Biochemist: The target is the ribonuclease P protein component from Parachlamydiaceae: MRLRTRRQYQRMAHGSRRYVGQWIIVDIRSSKEPTSRLGITVTRKFGKAHDRNRFKRVVREAFRLSYQQFPGSFLLVVKPRTLAHQASSLDIQKELFSLIEKAFSDQLKSNQV

The starting design is an 84-residue minibinder: PSLEILLEDLRDMVKQTYELEEFVEIEQFLEDYEDFIEGVEPFSKEVSEKILKKLKKIENWSELQEASPEFLEIFEEFVKKANQ

This is the structural model for those sequences.
Amino acid sequence: MRLRTRRQYQRMAHGSRRYVGQWIIVDIRSSKEPTSRLGITVTRKFGKAHDRNRFKRVVREAFRLSYQQFPGSFLLVVKPRTLAHQASSLDIQKELFSLIEKAFSDQLKSNQV
Amino acid sequence: PSLEILLEDLRDMVKQTYELEEFVEIEQFLEDYEDFIEGVEPFSKEVSEKILKKLKKIENWSELQEASPEFLEIFEEFVKKANQ
Repeated sequence: MRLRTRRQYQRMAHGSRRYVGQWIIVDIRSSKEPTSRLGITVTRKFGKAHDRNRFKRVVREAFRLSYQQFPGSFLLVVKPRTLAHQASSLDIQKELFSLIEKAFSDQLKSNQV
Repeated sequence: PSLEILLEDLRDMVKQTYELEEFVEIEQFLEDYEDFIEGVEPFSKEVSEKILKKLKKIENWSELQEASPEFLEIFEEFVKKANQ
């Protein structure tokens, strides 16, 4: 039996914080695994099947090109905002990195208390 | 979306299935293929159902990677016939 439930995605994001960019919303949690992991949630409200698949492909490419430069390992769940239809892979890559840096900074502040 | 756009989408999905497996849950790619199948249905319910039946039998990454070129072959053949 295949494990294809929304519960698995929700469990992945448990304990995450939400970061809102211009094109994407990312739920971010630090991870102890050696490599960051990516989830993507796109509903039918965002668009038709090909629009949803294109967004996912763009996000996956942005992740592939940037994950080795992250300041640590993270679990990411990415959702599109309305403007995401206009975003390039580079736009998403820059914003994803920016939101990761903010999450890392927030974690450092938590640890200082 | 045209059949050619859907074909380009499928080629990219097959490429990413091989490139990203260790970073992404298999469920993410299964959803991709289901969304693709949804986009094909208006053009051919027969092709859509043929690919869906094969997709439903997939239980792991090895099976998905093995099947994804078959999805491409099926859809490429359909697109060729539709252009005749």

What does the site look like?

Structural biologist: It is largely basic. The target's helical face presents Arg52, Lys56, Arg57, Arg60 and Arg64, with Ala49 and His50 at one end and Phe63 and Tyr67 at the other. A strand, Arg37 to Ile40, runs alongside. The binder meets this mainly with its first two helices. All structures and binding changes here are computed predictions, unconfirmed by measurement.

Biochemist: Each mutant is made from the best binder so far, the incumbent, and compared with it. What does Asp35Phe do?

Structural biologist: It brings a large predicted loss. Asp35, on binder helix 2, forms salt bridges with target Arg52 and Lys56. The mutant cannot be placed reliably, so I can only infer that a bulky ring suits this polar spot poorly.

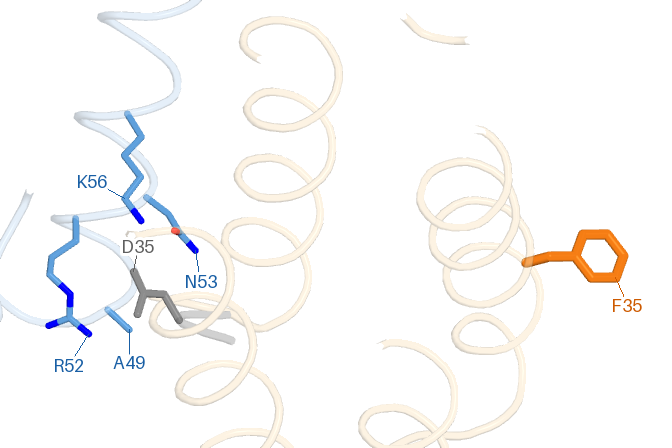
Asp35Phe, overlaid on the incumbent's pose, with the old side chain gray, the new one orange, and target Ala49, Arg52, Asn53 and Lys56 blue. Here and below, any dashes link polar atoms that lie close in one sampled model; some don't hold up in repeat predictions, and the text doesn't count them.

Biochemist: And Leu30Lys?

Structural biologist: Predicted binding is improved, making this the incumbent. The helix 2 leucine lies against target Arg2 and Arg4, whereas lysine only grazes target Met1. Binder Gln16 gains a hydrogen bond to target Arg60, but the lysine's own contacts don't explain the result.

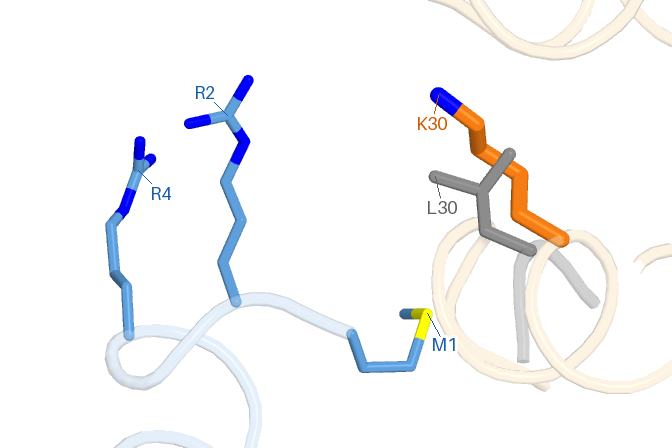
Leu30Lys beside target Met1, Arg2 and Arg4.

Biochemist: What about Gln16Asn, on helix 1?

Structural biologist: Computed binding goes down. Glutamine rests against target Arg57 and Arg60, hydrogen-bonding to Arg60 and the Arg57 backbone. Asparagine, one methylene shorter, apparently cannot reach far enough and only brushes Arg60.

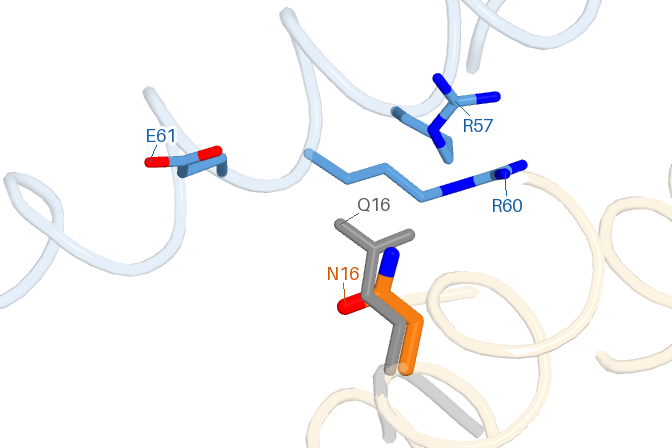
Gln16Asn with target Arg57, Arg60 and Glu61.

Biochemist: How does Leu20Trp/Glu22Tyr fare?

Structural biologist: It comes out far behind in the prediction. On helix 1, Trp20 keeps leucine's contacts with target Arg60 and Arg64 and adds Phe63, but Tyr22 loses a backbone hydrogen bond to target Arg37. Binder Gln16 also loses its hydrogen bonds. Added bulk may shift the helix, though neither mutation can be blamed alone.

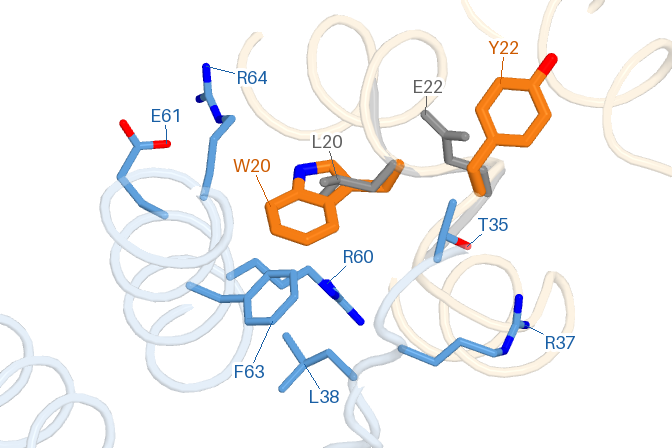
Leu20Trp/Glu22Tyr among target residues including Arg37, Arg60, Phe63 and Arg64.

Biochemist: What happens with Asp35Asn?

Structural biologist: A large predicted gain makes it the incumbent. The salt bridges give way to hydrogen bonds with target Arg52 and Asn53, and binder Asn35 and Asp32 both settle against Asn53. An amide can donate as well as accept hydrogen bonds, which may suit this spot better than either carboxylate or phenyl ring.

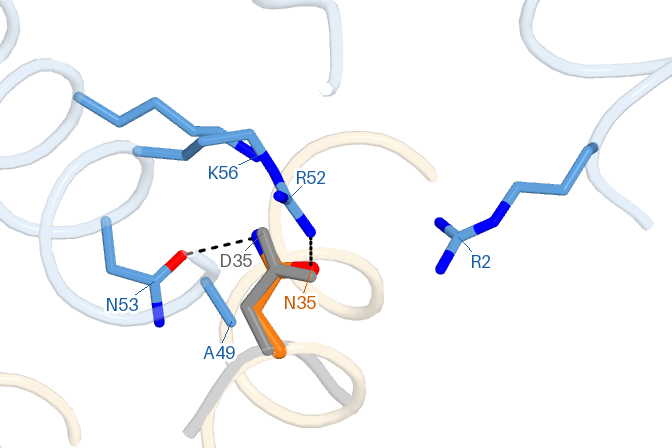
Asp35Asn with target Ala49, Arg52, Asn53 and Lys56.

Biochemist: And Gln65Met, on helix 4?

Structural biologist: Predicted binding is unchanged, so the incumbent stays. Neither side chain makes lasting contact with the target.

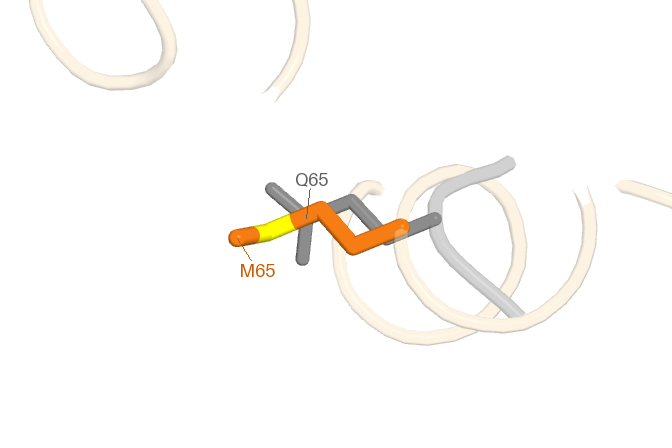
Gln65Met, with no target residue near enough to draw.

Biochemist: What does Asp32Gln do on helix 2?

Structural biologist: Computed binding goes down sharply. Aspartate forms salt bridges with target Lys56 and Arg60. Glutamine holds on to target Asn53 and hydrogen-bonds to Arg60, but forfeits the ion pairs, suggesting that charge matters here.

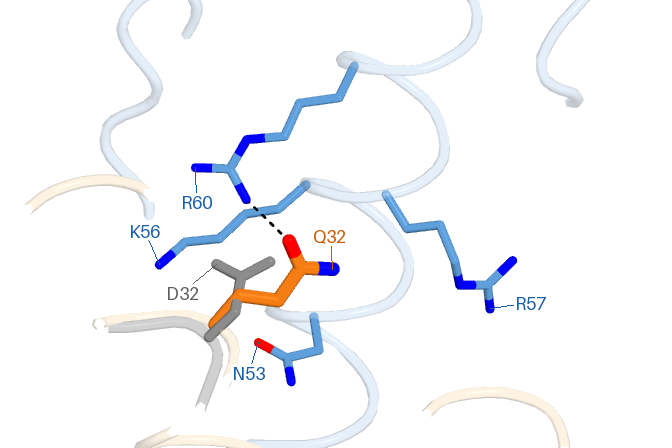
Asp32Gln with target Asn53, Lys56, Arg57 and Arg60.

Biochemist: How about Phe23Met, at the end of helix 1?

Structural biologist: It underperforms in silico. Like phenylalanine, methionine sits against target Phe63 and Tyr67 and keeps the backbone hydrogen bond to target Leu38. A flexible chain probably fits those aromatics less well than a flat ring.

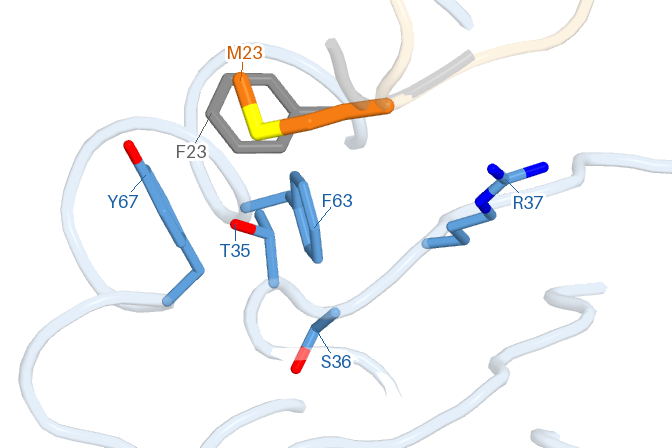
Phe23Met near target Thr35, Phe63 and Tyr67.

Biochemist: And Phe23Glu?

Structural biologist: Predicted binding is greatly reduced. Glutamate keeps the same partners and even hydrogen-bonds to target Tyr67, but that probably cannot repay the cost of putting a charge in an aromatic patch.

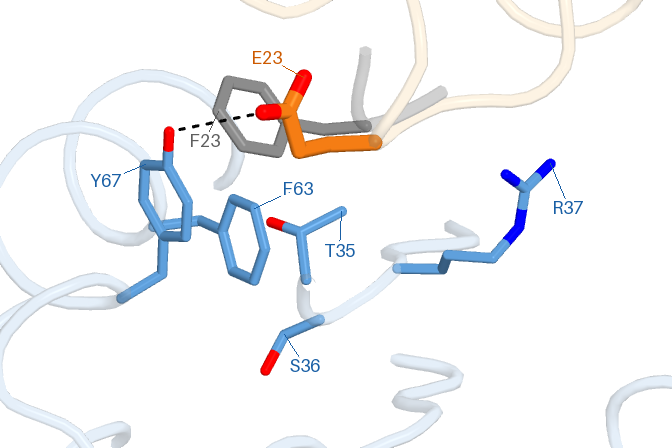
Phe23Glu near target Thr35, Phe63 and Tyr67.

Biochemist: What about Asp9Leu, on helix 1?

Structural biologist: The predicted loss is large. Leucine still leans on target Arg57, but aspartate's salt bridge to it and hydrogen bond to target His50 are gone. Packing alone seems a poor substitute.

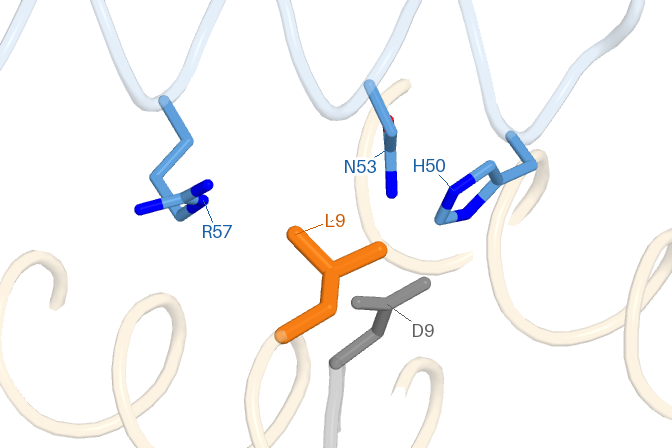
Asp9Leu with target His50, Asn53 and Arg57.

Biochemist: And Pro1Val, at the N-terminus?

Structural biologist: It comes out about level in the prediction. Either residue rests on target His50, so the proline ring appears to offer nothing special.

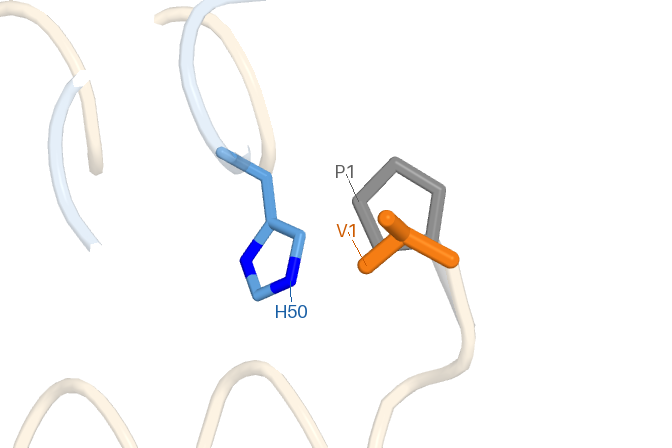
Pro1Val beside target His50.

Biochemist: How does Val24Thr/Glu31Trp do?

Structural biologist: It underperforms badly in silico. In the incumbent, loop residue Val24 lightly touches target Arg37, Leu38 and Arg60, while Glu31 on helix 2 pairs with target Lys56. The mutant has no trustworthy placement, so contacts cannot explain the loss or assign it to either mutation.

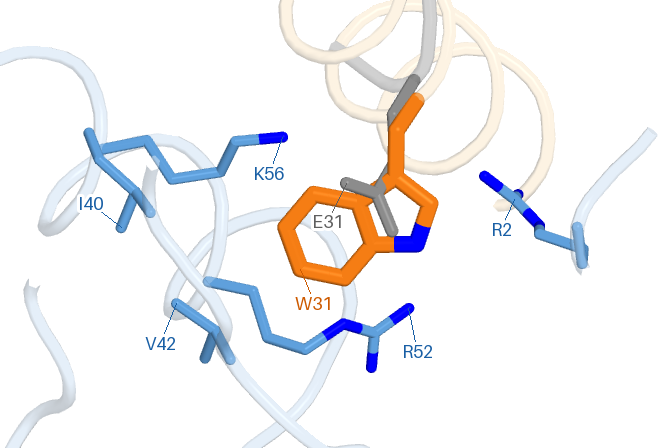
Glu31Trp, overlaid on the incumbent's pose, near target Ile40, Val42, Arg52 and Lys56.

Biochemist: What about Glu22Trp?

Structural biologist: Computed binding holds steady. Contact with target Thr35 goes, but the hydrogen bond to target Arg37 survives. It comes from the binder's backbone, which may explain the tolerance.

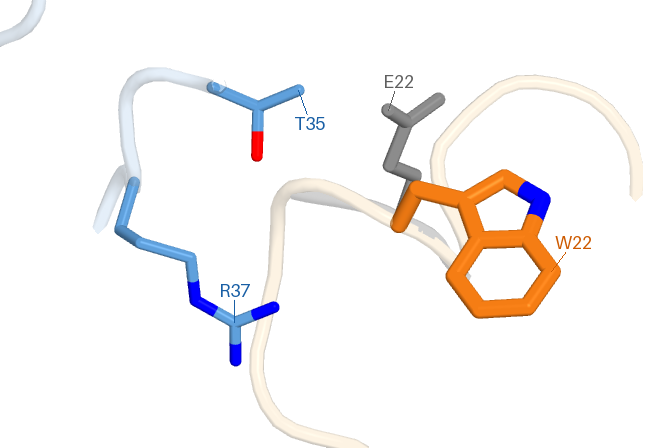
Glu22Trp with target Thr35 and Arg37.

Biochemist: And Glu19Leu, on helix 1?

Structural biologist: There is no clear predicted gain or loss. Leucine stays against target Arg64, giving up a salt bridge with it but removing a like charge near target Glu61. Those effects may cancel.

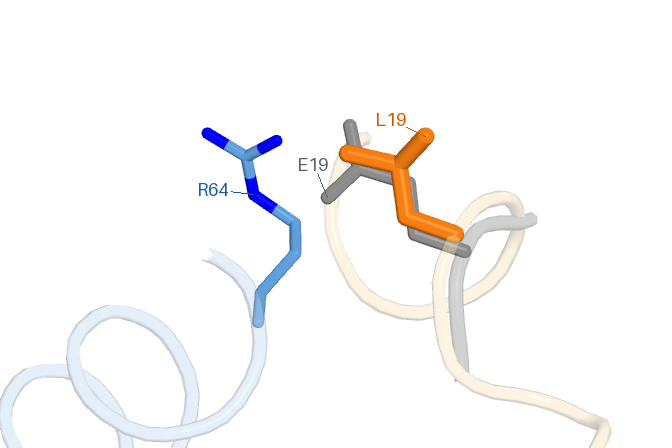
Glu19Leu beside target Arg64.

Biochemist: What does Glu31Gln do?

Structural biologist: Predicted binding is essentially unchanged. The salt bridge to target Lys56 fades to a glancing touch, so it seems dispensable, unlike the charge on neighbouring binder Asp32.

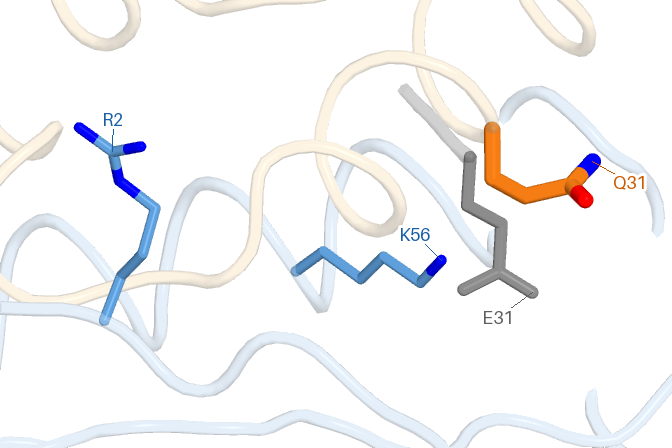
Glu31Gln with target Arg2 and Lys56.

Biochemist: How does Gly39Val/Gln65Met fare?

Structural biologist: It comes out ahead in the prediction, and both mutations enter the incumbent. Binder Gly39, on helix 2, has no lasting target contact, whereas valine nestles against target Ala49 and His50. Met65 remains out of contact and makes no difference alone, so the valine's packing is the likely cause.

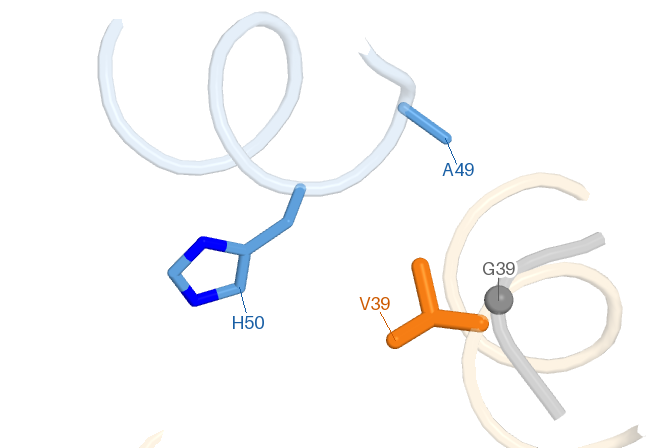
Gly39Val with target Ala49 and His50.

Biochemist: And Glu25Ser, in the loop after helix 1?

Structural biologist: It roughly ties in silico. Serine only skims target Tyr9 and Arg37, so glutamate's salt bridge with Arg37 apparently adds little.

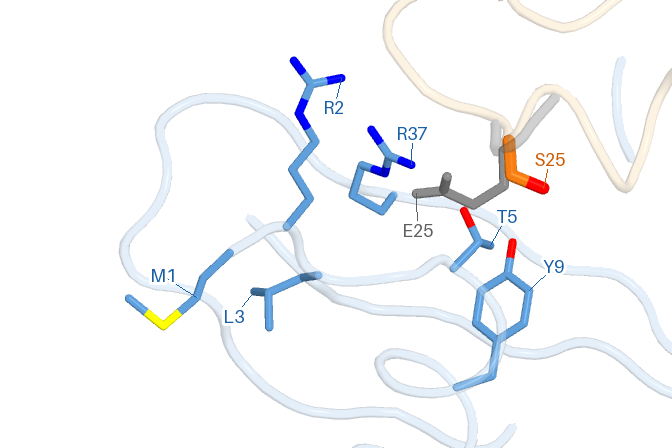
Glu25Ser among target residues including Arg2, Tyr9 and Arg37.

Biochemist: What about Ile5Leu, on helix 1?

Structural biologist: Computed binding stays about the same. Isoleucine scarcely reaches target His50 and leucine makes no stable contact, so there seems little to lose.

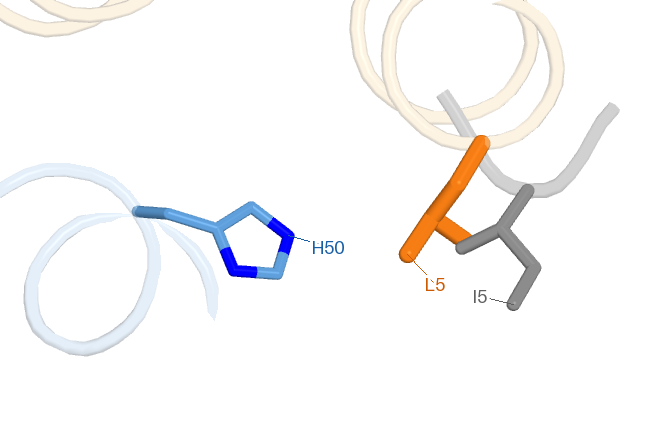
Ile5Leu near target His50.

Biochemist: And Phe23Tyr?

Structural biologist: Predicted binding is unchanged, and Phe23 stays. Tyrosine preserves the packing with target Thr35, Phe63 and Tyr67, and its added hydrogen bond to Tyr67 brings no evident benefit. Together with methionine and glutamate, this points to the ring as the useful feature.

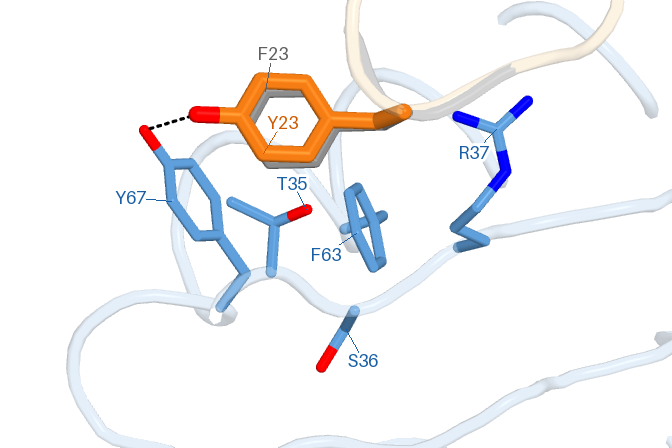
Phe23Tyr near target Thr35, Phe63 and Tyr67.

Biochemist: Which design is best overall?

Structural biologist: Leu30Lys/Asp35Asn/Gly39Val/Gln65Met, which far outperforms the start in silico and has a confidently modelled interface: PSLEILLEDLRDMVKQTYELEEFVEIEQFKEDYENFIEVVEPFSKEVSEKILKKLKKIENWSELMEASPEFLEIFEEFVKKANQ

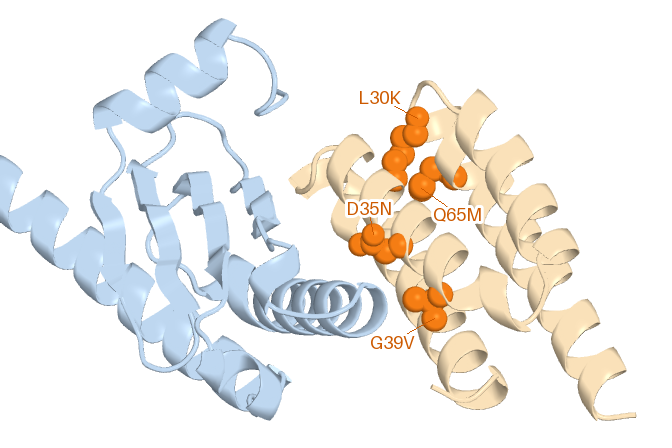
The final complex, target pale blue and binder pale orange, with side chains that differ from the start as orange spheres.

Biochemist: So what does this target want from a binder?

Structural biologist: The predictions favor acids at particular places: binder Asp9 against target Arg57, and binder Asp32 against target Lys56 and Arg60. They favor amides elsewhere, with binder Gln16 long enough to reach the target's Arg57 backbone, and binder Asn35 bonding to target Arg52 and Asn53. At the ends of the site, they prefer an aromatic ring at binder position 23, against target Phe63 and Tyr67, and a small hydrophobe at 39, against target Ala49 and His50. Lysine is preferred over leucine at binder position 30, for unclear reasons.

Binder positions 1, 5, 19, 22, 25, 31 and 65 tolerate the single mutations tried, so not every salt bridge seems to count, even on this basic surface. The predictions argue against removing the charge at 9 or 32, shortening 16, losing the ring at 23, putting a bulky ring at 35, or enlarging 20 and 22 together.